Designing a minibinder against a Bacillales DUF2573 protein

How can a small protein cover a greasy surface while also satisfying the charges around it? This site on a DUF2573 domain-containing protein from Bacillales sets leucines, isoleucines and aromatic rings among lysine, arginine and glutamate side chains. Burying the first group is generally favorable, while pulling the second out of water costs energy unless polar partners are supplied. Nothing here is measured: all structures and outcomes come from a model that predicts structure.

Target sequence: MENELHRKMDGLLEKYTELLLGDSSEDLKDKVKMWALYTHISKSMPALAKHWNSTYPDDKEELKRIINEIKELNETHRRTMKKEED

Starting binder: SIKRLRRLLRRFQDIFNDANNRLFDVFLNMDDDGDEDEAAEAMEEIDRLIPIIEYAFSMVLSLEEKIEEAEQ

Co-folded model of the target and the binder:
């Protein structure tokens, strides 16, 4: 209904995901959103992040797999940009 | 020239992506059972990387804007 703000925020996430990974599928945007939130909380409220990690260790391990996936996509994106330079 | 602007843009895009890649590693290498020294080192690296990421992104936006103006 009143989705203008949601649409604009989605566009912000899309731009960030594209810059980071070179692609912005809905799946990738969701993963990047989790990464951004976890990064922010870990820096601003480290005791909360530590509590979450110990409370949900299986989910923390899944988040690490997601972060590693994002890292690999970022590396591929960077290599693609270098090849286009030539 | 537009050609020089595009080279600079790619350099700052690379800086942005390299710094983010290092930030991924900080979180992937964190040990929940690590001591205070390991946690402090991780936080110091995060504090070092975030300003680099922010500056590189601001340069990307500035250069994209200049390129757009030059193409108009």
């Amino acid at each position: 209904m009143e989705n203008e703000l949601h649409r604009k925020m989605d566009g912000l996430l899309e731009k960030y995901t594209e810059l980071l990974l070179g692609d912005s599928s809905e799946d990738l945007k969701d993963k990047v959103k989790m990464w951004a939130l976890y990064t922010h909380i870990s820096k601003s409220m480290p005791a909360l992040a530590k509590h979450w990690n110990s409370t949900y260790p299986d989910d923390k391990e899944e988040l690490k797999r997601i972060i590693n996936e994002i890292k690999e996509l970022n590396e591929t994106h960077r290599r693609t940009m270098k090849k286009e330079e030539d | 020239s537009i050609k020089r602007l595009r080279r600079l843009l790619r350099r700052f895009q690379d800086i942005f992506n390299d710094a983010n890649n290092r930030l991924f590693d900080v979180f992937l290498n964190m040990d929940d059972d690590g001591d205070e020294d390991e946690a402090a080192e991780a936080m110091e690296e995060i504090d070092r990387l975030i300003p680099i990421i922010e500056y590189a992104f601001s340069m990307v936006l500035s250069l994209e804007e200049k390129i757009e103006e030059a193409e108009q």

The binder meets the target with two helices and a loop. Every mutation is made in the binder, on the best design so far, called the current lead. Residues of the target are marked as such.

1. What does I50R do in the second helix, where isoleucine rests against target K43? Predicted binding is essentially unchanged, and the starting design remains the current lead. The arginine only grazes that lysine, which suggests that the original contact contributes little.

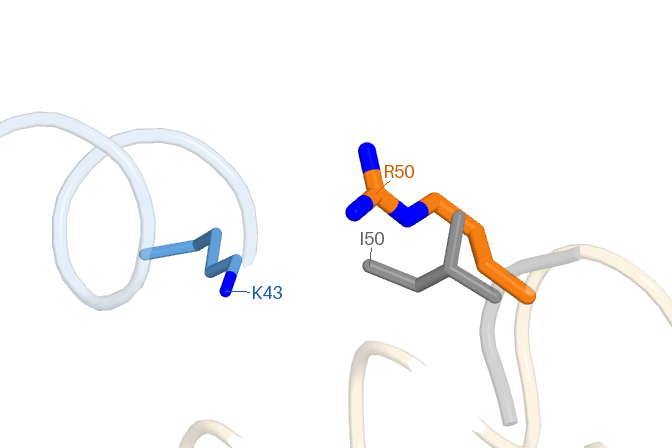
I50R beside target K43, with the old side chain in gray, the new one in orange and the target in blue. Only one of the repeated predictions is pictured each time, with dashes for its possible hydrogen bonds; only those that persist from model to model count as bonds in the text.

2. How do R10G and L28Y fare in the first helix? R10 only brushes target M81 and E85, while L28 sits against target K64, I67 and N68. The design ranks far lower. Y28 loses target I67, and binder F27 loses target W35. The ring may fit poorly and glycine may weaken the helix, but their effects cannot be separated.

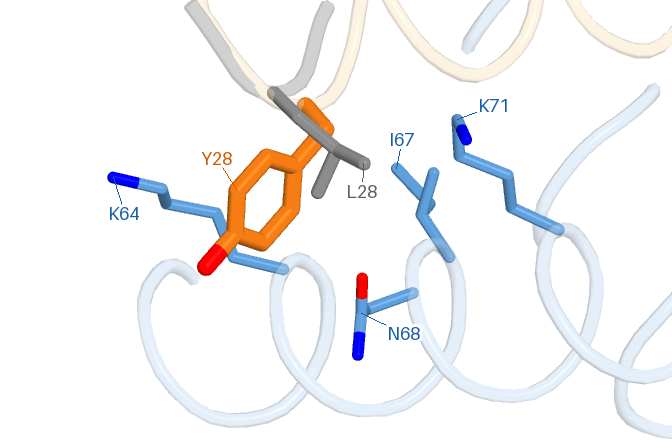
L28Y with target K64, I67, N68 and K71.

3. What happens with N17R, at a first-helix asparagine that hydrogen-bonds to target N74? It comes out ahead in the prediction and becomes the current lead. R17 hydrogen-bonds to the target's H77 and L19 backbone, and lies against target H77 and R78. Its length and multiple hydrogen-bond donors probably let it bridge these two stretches of the target.

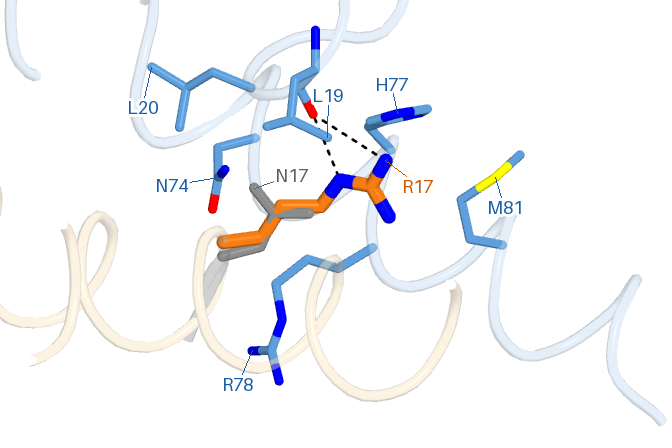
N17R among target L19, N74, H77 and R78.

4. What comes of pairing F16I with D47T? F16, in the first helix, covers target Y16, L19 and L20, and D47, in the second, forms a salt bridge with target K43. Predicted binding is greatly reduced. I16 scarcely reaches target L19, and T47 only skims the lysine. Losing the hydrophobic cover, the charge pair or both could be responsible.

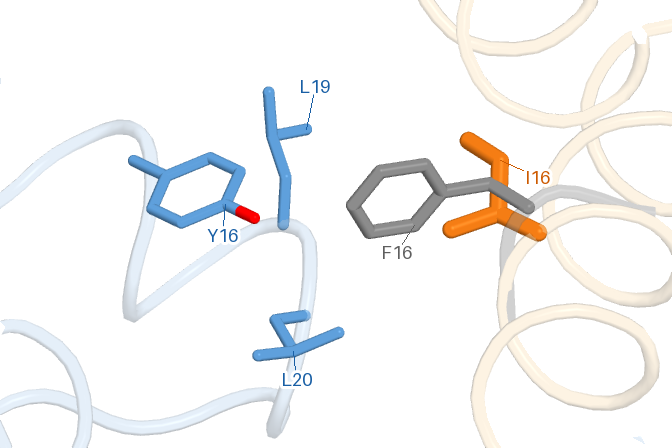
F16I against target Y16, L19 and L20.

5. What if D14E and D25E lengthen two acids in the first helix? D14 forms salt bridges with target R78 and K82, and D25 with target K71. The design ranks higher, and both mutations join R17 in the current lead. E25 keeps its bridge while E14 loses both, and they sit near like charges, target E75 and E85 respectively. Those contacts do not explain the gain. New packing elsewhere might: binder R17, N21 and I50 now meet target M81, R78 and T39, in that order.

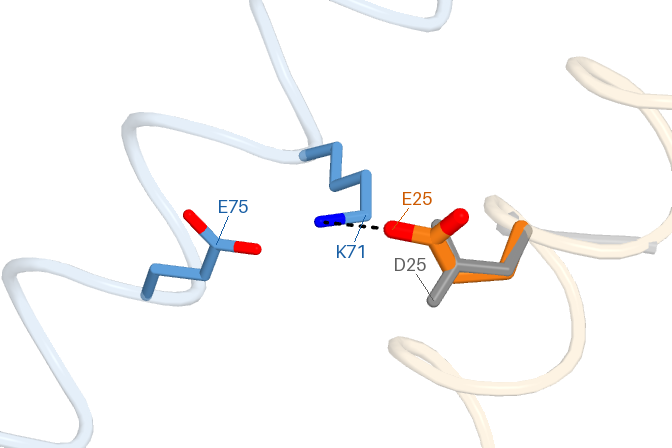
D25E near target K71 and E75.

6. How does the complex respond to R17Q with D47E? R17 links the target's L19 backbone to its H77, R78 and M81, and D47 pairs with target K43. The mutations are predicted to destabilize the complex greatly. Q17 keeps both hydrogen bonds but stops packing against target H77, and E47 loses the salt bridge despite keeping its charge. Either loss may matter.

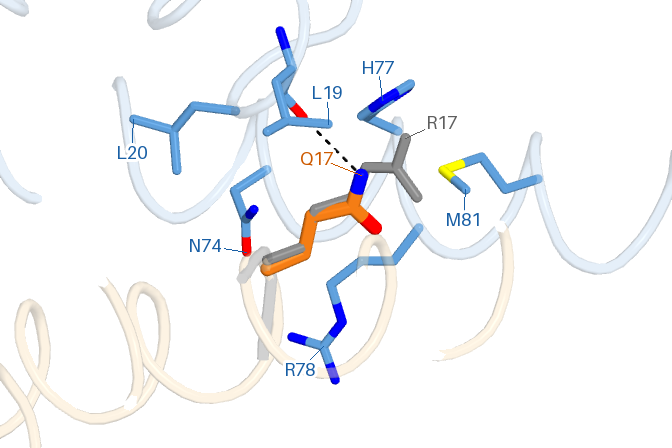
R17Q with target L19, H77, R78 and M81.

7. What about R17N together with F24L? The first undoes the bridging arginine, and the second replaces a first-helix ring nestled among target L20, W35, I67, I70, K71 and N74. The design comes out far behind in the prediction. N17 returns to target N74 and gives up target L19, H77 and M81, while L24 misses target L20 and N74. Both side chains seem too small for the space they inherit.

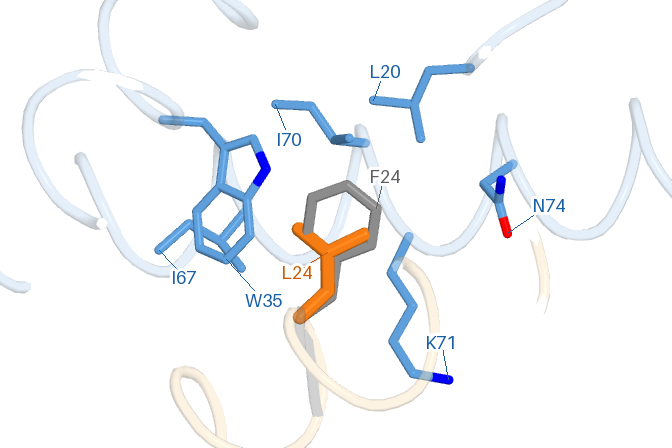
F24L among target L20, W35, I67, I70, K71 and N74.

8. Where do E25Q and D32E leave the design? E25 pairs with target K71, while D32, in the loop, hydrogen-bonds to target N53 and pairs with target K60. It ranks worse than the current lead. E32 retains the loop's contacts, whereas Q25 trades a salt bridge for a hydrogen bond. The missing charge is a plausible cause, though it is not tested alone here.

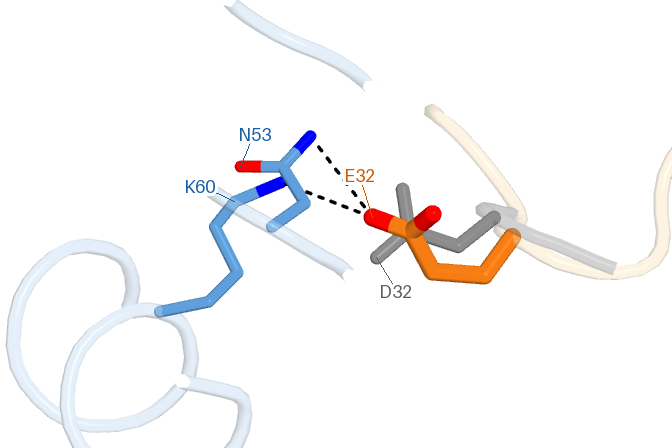
D32E beside target N53 and K60.

9. Does M43Q matter, at a second-helix methionine in faint contact with target S42, K43 and P46? It ranks about level with the current lead and is not kept. Q43 hydrogen-bonds to the backbone of target S42 and leans on target P46. The new bond may only repay the cost of taking an amide out of water.

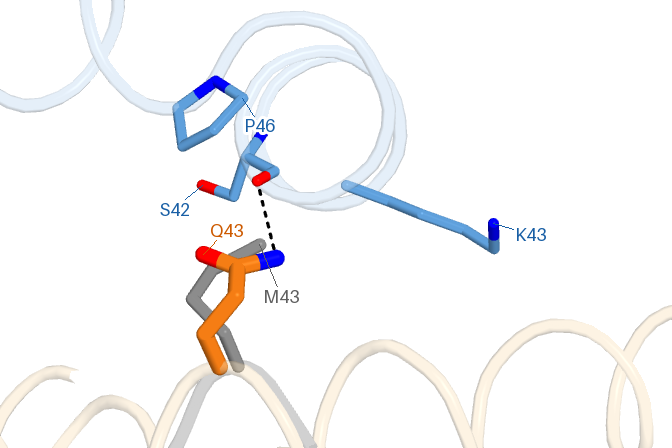
M43Q with target S42, K43 and P46.

10. What is the effect of E25T, given that the glutamate lies along target K71 and pairs with its charge? Predicted binding is reduced. The short, neutral threonine hardly reaches the lysine. Together with design 8, this suggests that an acid suits the position, even with target E75 nearby.

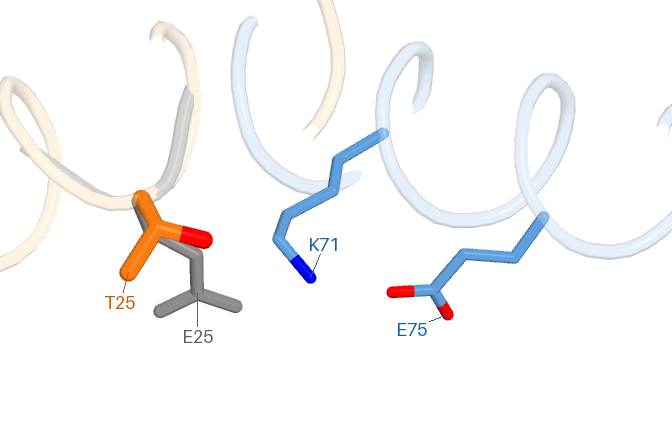
E25T near target K71 and E75.

11. What follows when R17K is combined with L28Y? R17 hydrogen-bonds to target L19 and H77, and L28 fits against target K64, I67 and N68. The design ranks far worse. The prediction cannot place the binder reliably, so there are no contacts to interpret. L28Y also appears in design 2, but neither design isolates it.

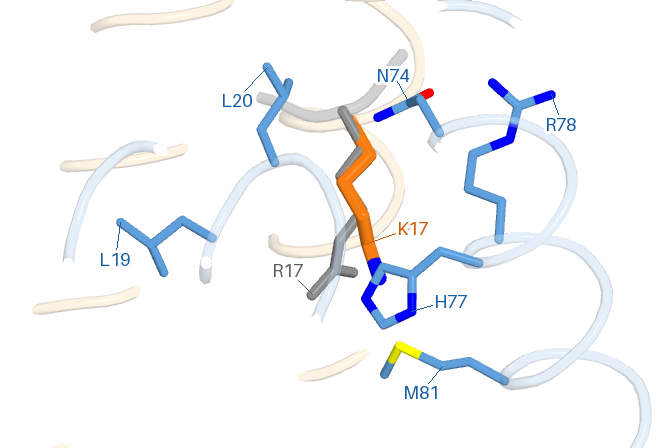
R17K with target L19, H77, R78 and M81.

12. How does V60M play out, where a second-helix valine touches target L19? This single mutation is predicted to destabilize the complex severely. M60 makes only glancing contact with that leucine, binder Q13 loses it too, and binder F16 loses target Y16 and L20. The longer side chain probably disturbs the fit of the surrounding hydrophobic cluster.

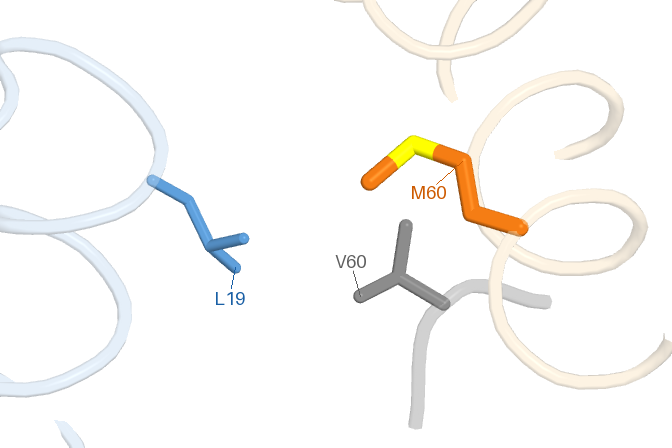
V60M next to target L19.

13. What do E14D and F27W do together? E14 lies near target E85, and F27, late in the first helix, contacts target W35, Y38, T39 and S42. The design ranks much lower. D14 regains its salt bridge with target R78, but W27 loses target Y38, and binder R17 and N21 shed contacts. The larger ring may shift the helix, although reversing part of design 5 could also contribute.

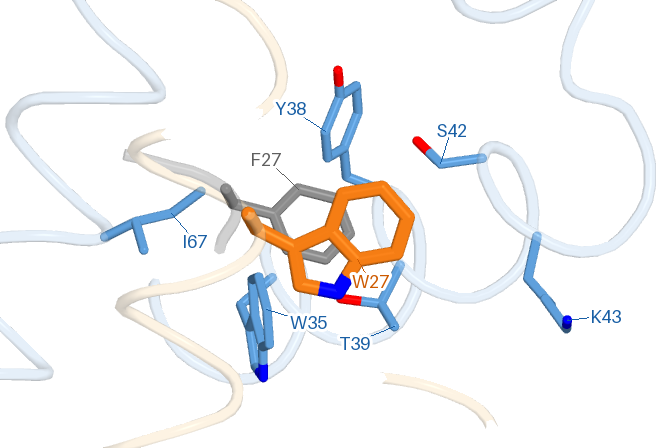
F27W among target W35, Y38, T39 and S42.

14. What difference does one hydroxyl make in F16Y, on the ring that covers target Y16, L19 and L20? Predicted binding is sharply reduced. The binder's new tyrosine keeps both leucines but loses the target's Y16, and binder N21 loses its hydrogen bond to target N74. This patch probably has too little room, or no good partner, for the added polar group.

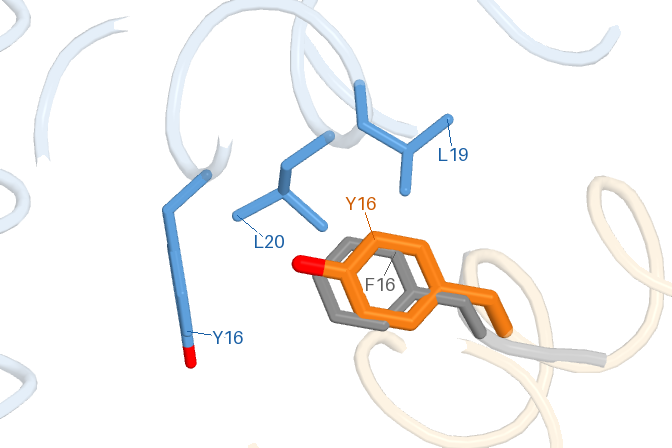
Binder F16Y against target Y16, L19 and L20.

15. What does R17N do alone, replacing the arginine that reaches target L19, H77, R78 and M81? It comes out far behind in the prediction. N17 hydrogen-bonds to the target's L19 backbone and N74 and still touches its R78, but loses target H77 and M81. This isolates the arginine's value and suggests that reaching those two residues is part of it.

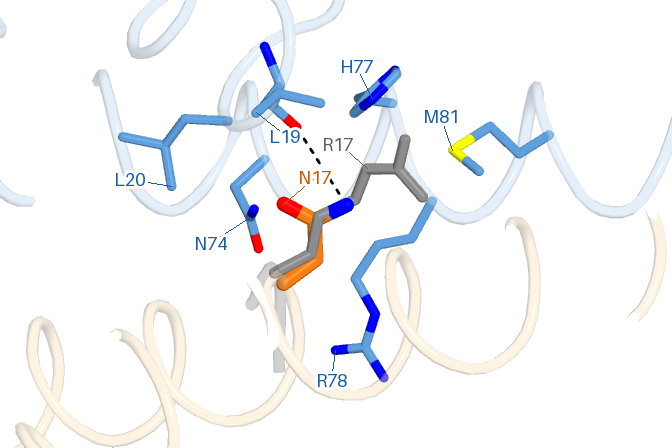
R17N among target L19, N74, H77, R78 and M81.

16. What happens when E14S removes the acid that sits near target E85? Predicted binding is about the same, so the current lead keeps E14. Serine merely brushes target K82. The glutamate appears dispensable, which hints that the gain in design 5 comes from E25 or from the removal of D14.

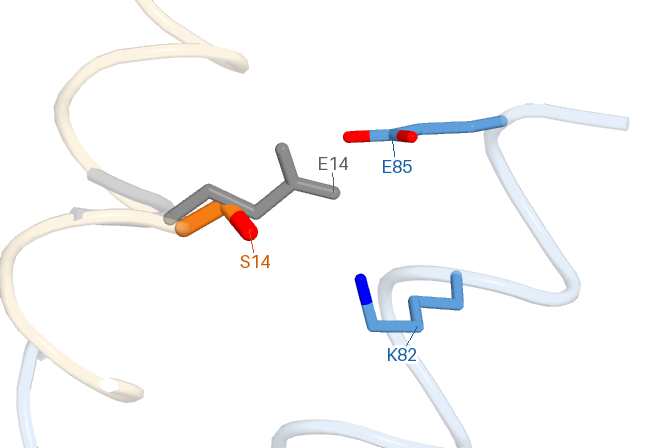
E14S near target K82 and E85.

17. How do I50V and I53W fare in the second helix? I50 rests on target T39 and K43, while I53 only skims target Y16. The design ranks lower. W53 now packs against that tyrosine, but V50 has no lasting contact, and binder R17 loses target M81. The added bulk may displace neighboring contacts, or the smaller valine may leave a gap.

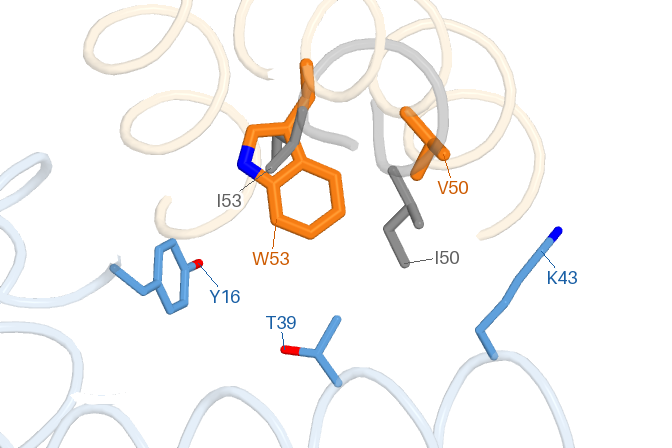
I50V and I53W with target Y16, T39 and K43.

18. What results from R17I with F24I? R17 hydrogen-bonds to target L19 and H77, and F24 fills the space lined by target L20, W35, I67, I70, K71 and N74. Predicted binding is reduced. I24 retains only target W35 and K71. I17 loses the arginine's hydrogen bonds but still lies against target H77, R78 and M81, and its backbone bonds to target N74. That packing may be why the setback is smaller than with R17N.

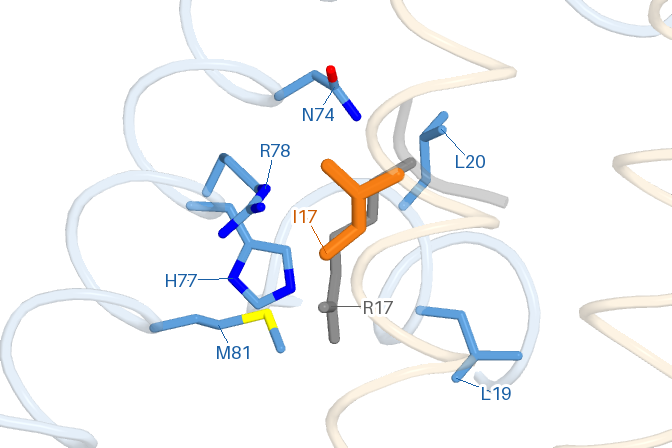
R17I among target L19, N74, H77, R78 and M81.

The best overall is design 5, which carries D14E, N17R and D25E. It ranks far higher than the starting binder, and its interface is predicted with confidence.

Final binder: SIKRLRRLLRRFQEIFRDANNRLFEVFLNMDDDGDEDEAAEAMEEIDRLIPIIEYAFSMVLSLEEKIEEAEQ

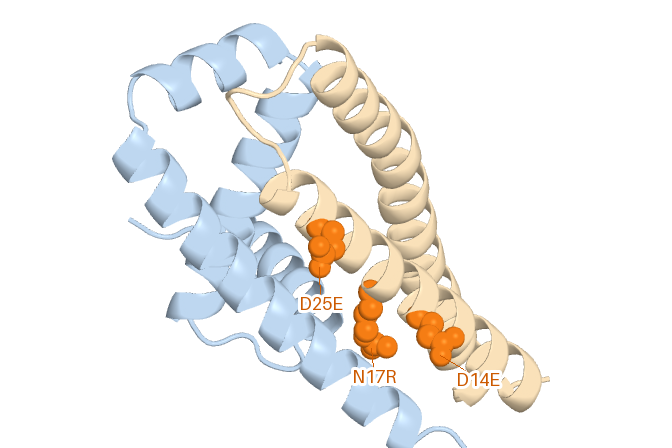
The final complex, with the target in pale blue, the binder in pale orange and the side chains changed by D14E, N17R and D25E as orange spheres.

So what does this target want from a binder? The predictions favor a hydrophobic face on the first helix: F16 over target Y16, L19 and L20, F24 among target W35, I67 and I70, F27 by target W35 and Y38, and L28 against target I67. They also favor a compact valine at binder position 60, next to target L19. Single mutations support F16 and V60, while the case for F24, F27 and L28 rests on contacts and paired mutations.

Around that face, the predictions favor arginine at binder position 17, long enough to join the target's L19 backbone to its H77 and M81, and an acid at 25 facing target K71. Binder D32 and D47 pair with target K60 and K43, though neither is tested alone. Binder positions 14, 43 and 50 each tolerate a quite different side chain.

What the predictions disfavor is a hydroxyl on the ring at 16, methionine at 60, a short amide at 17 and loss of the charge at 25. Designs that shrink the side chain at 24 or enlarge those at 27 or 28 also rank lower, and an extra hydrogen bond or salt bridge is no guarantee of better predicted binding.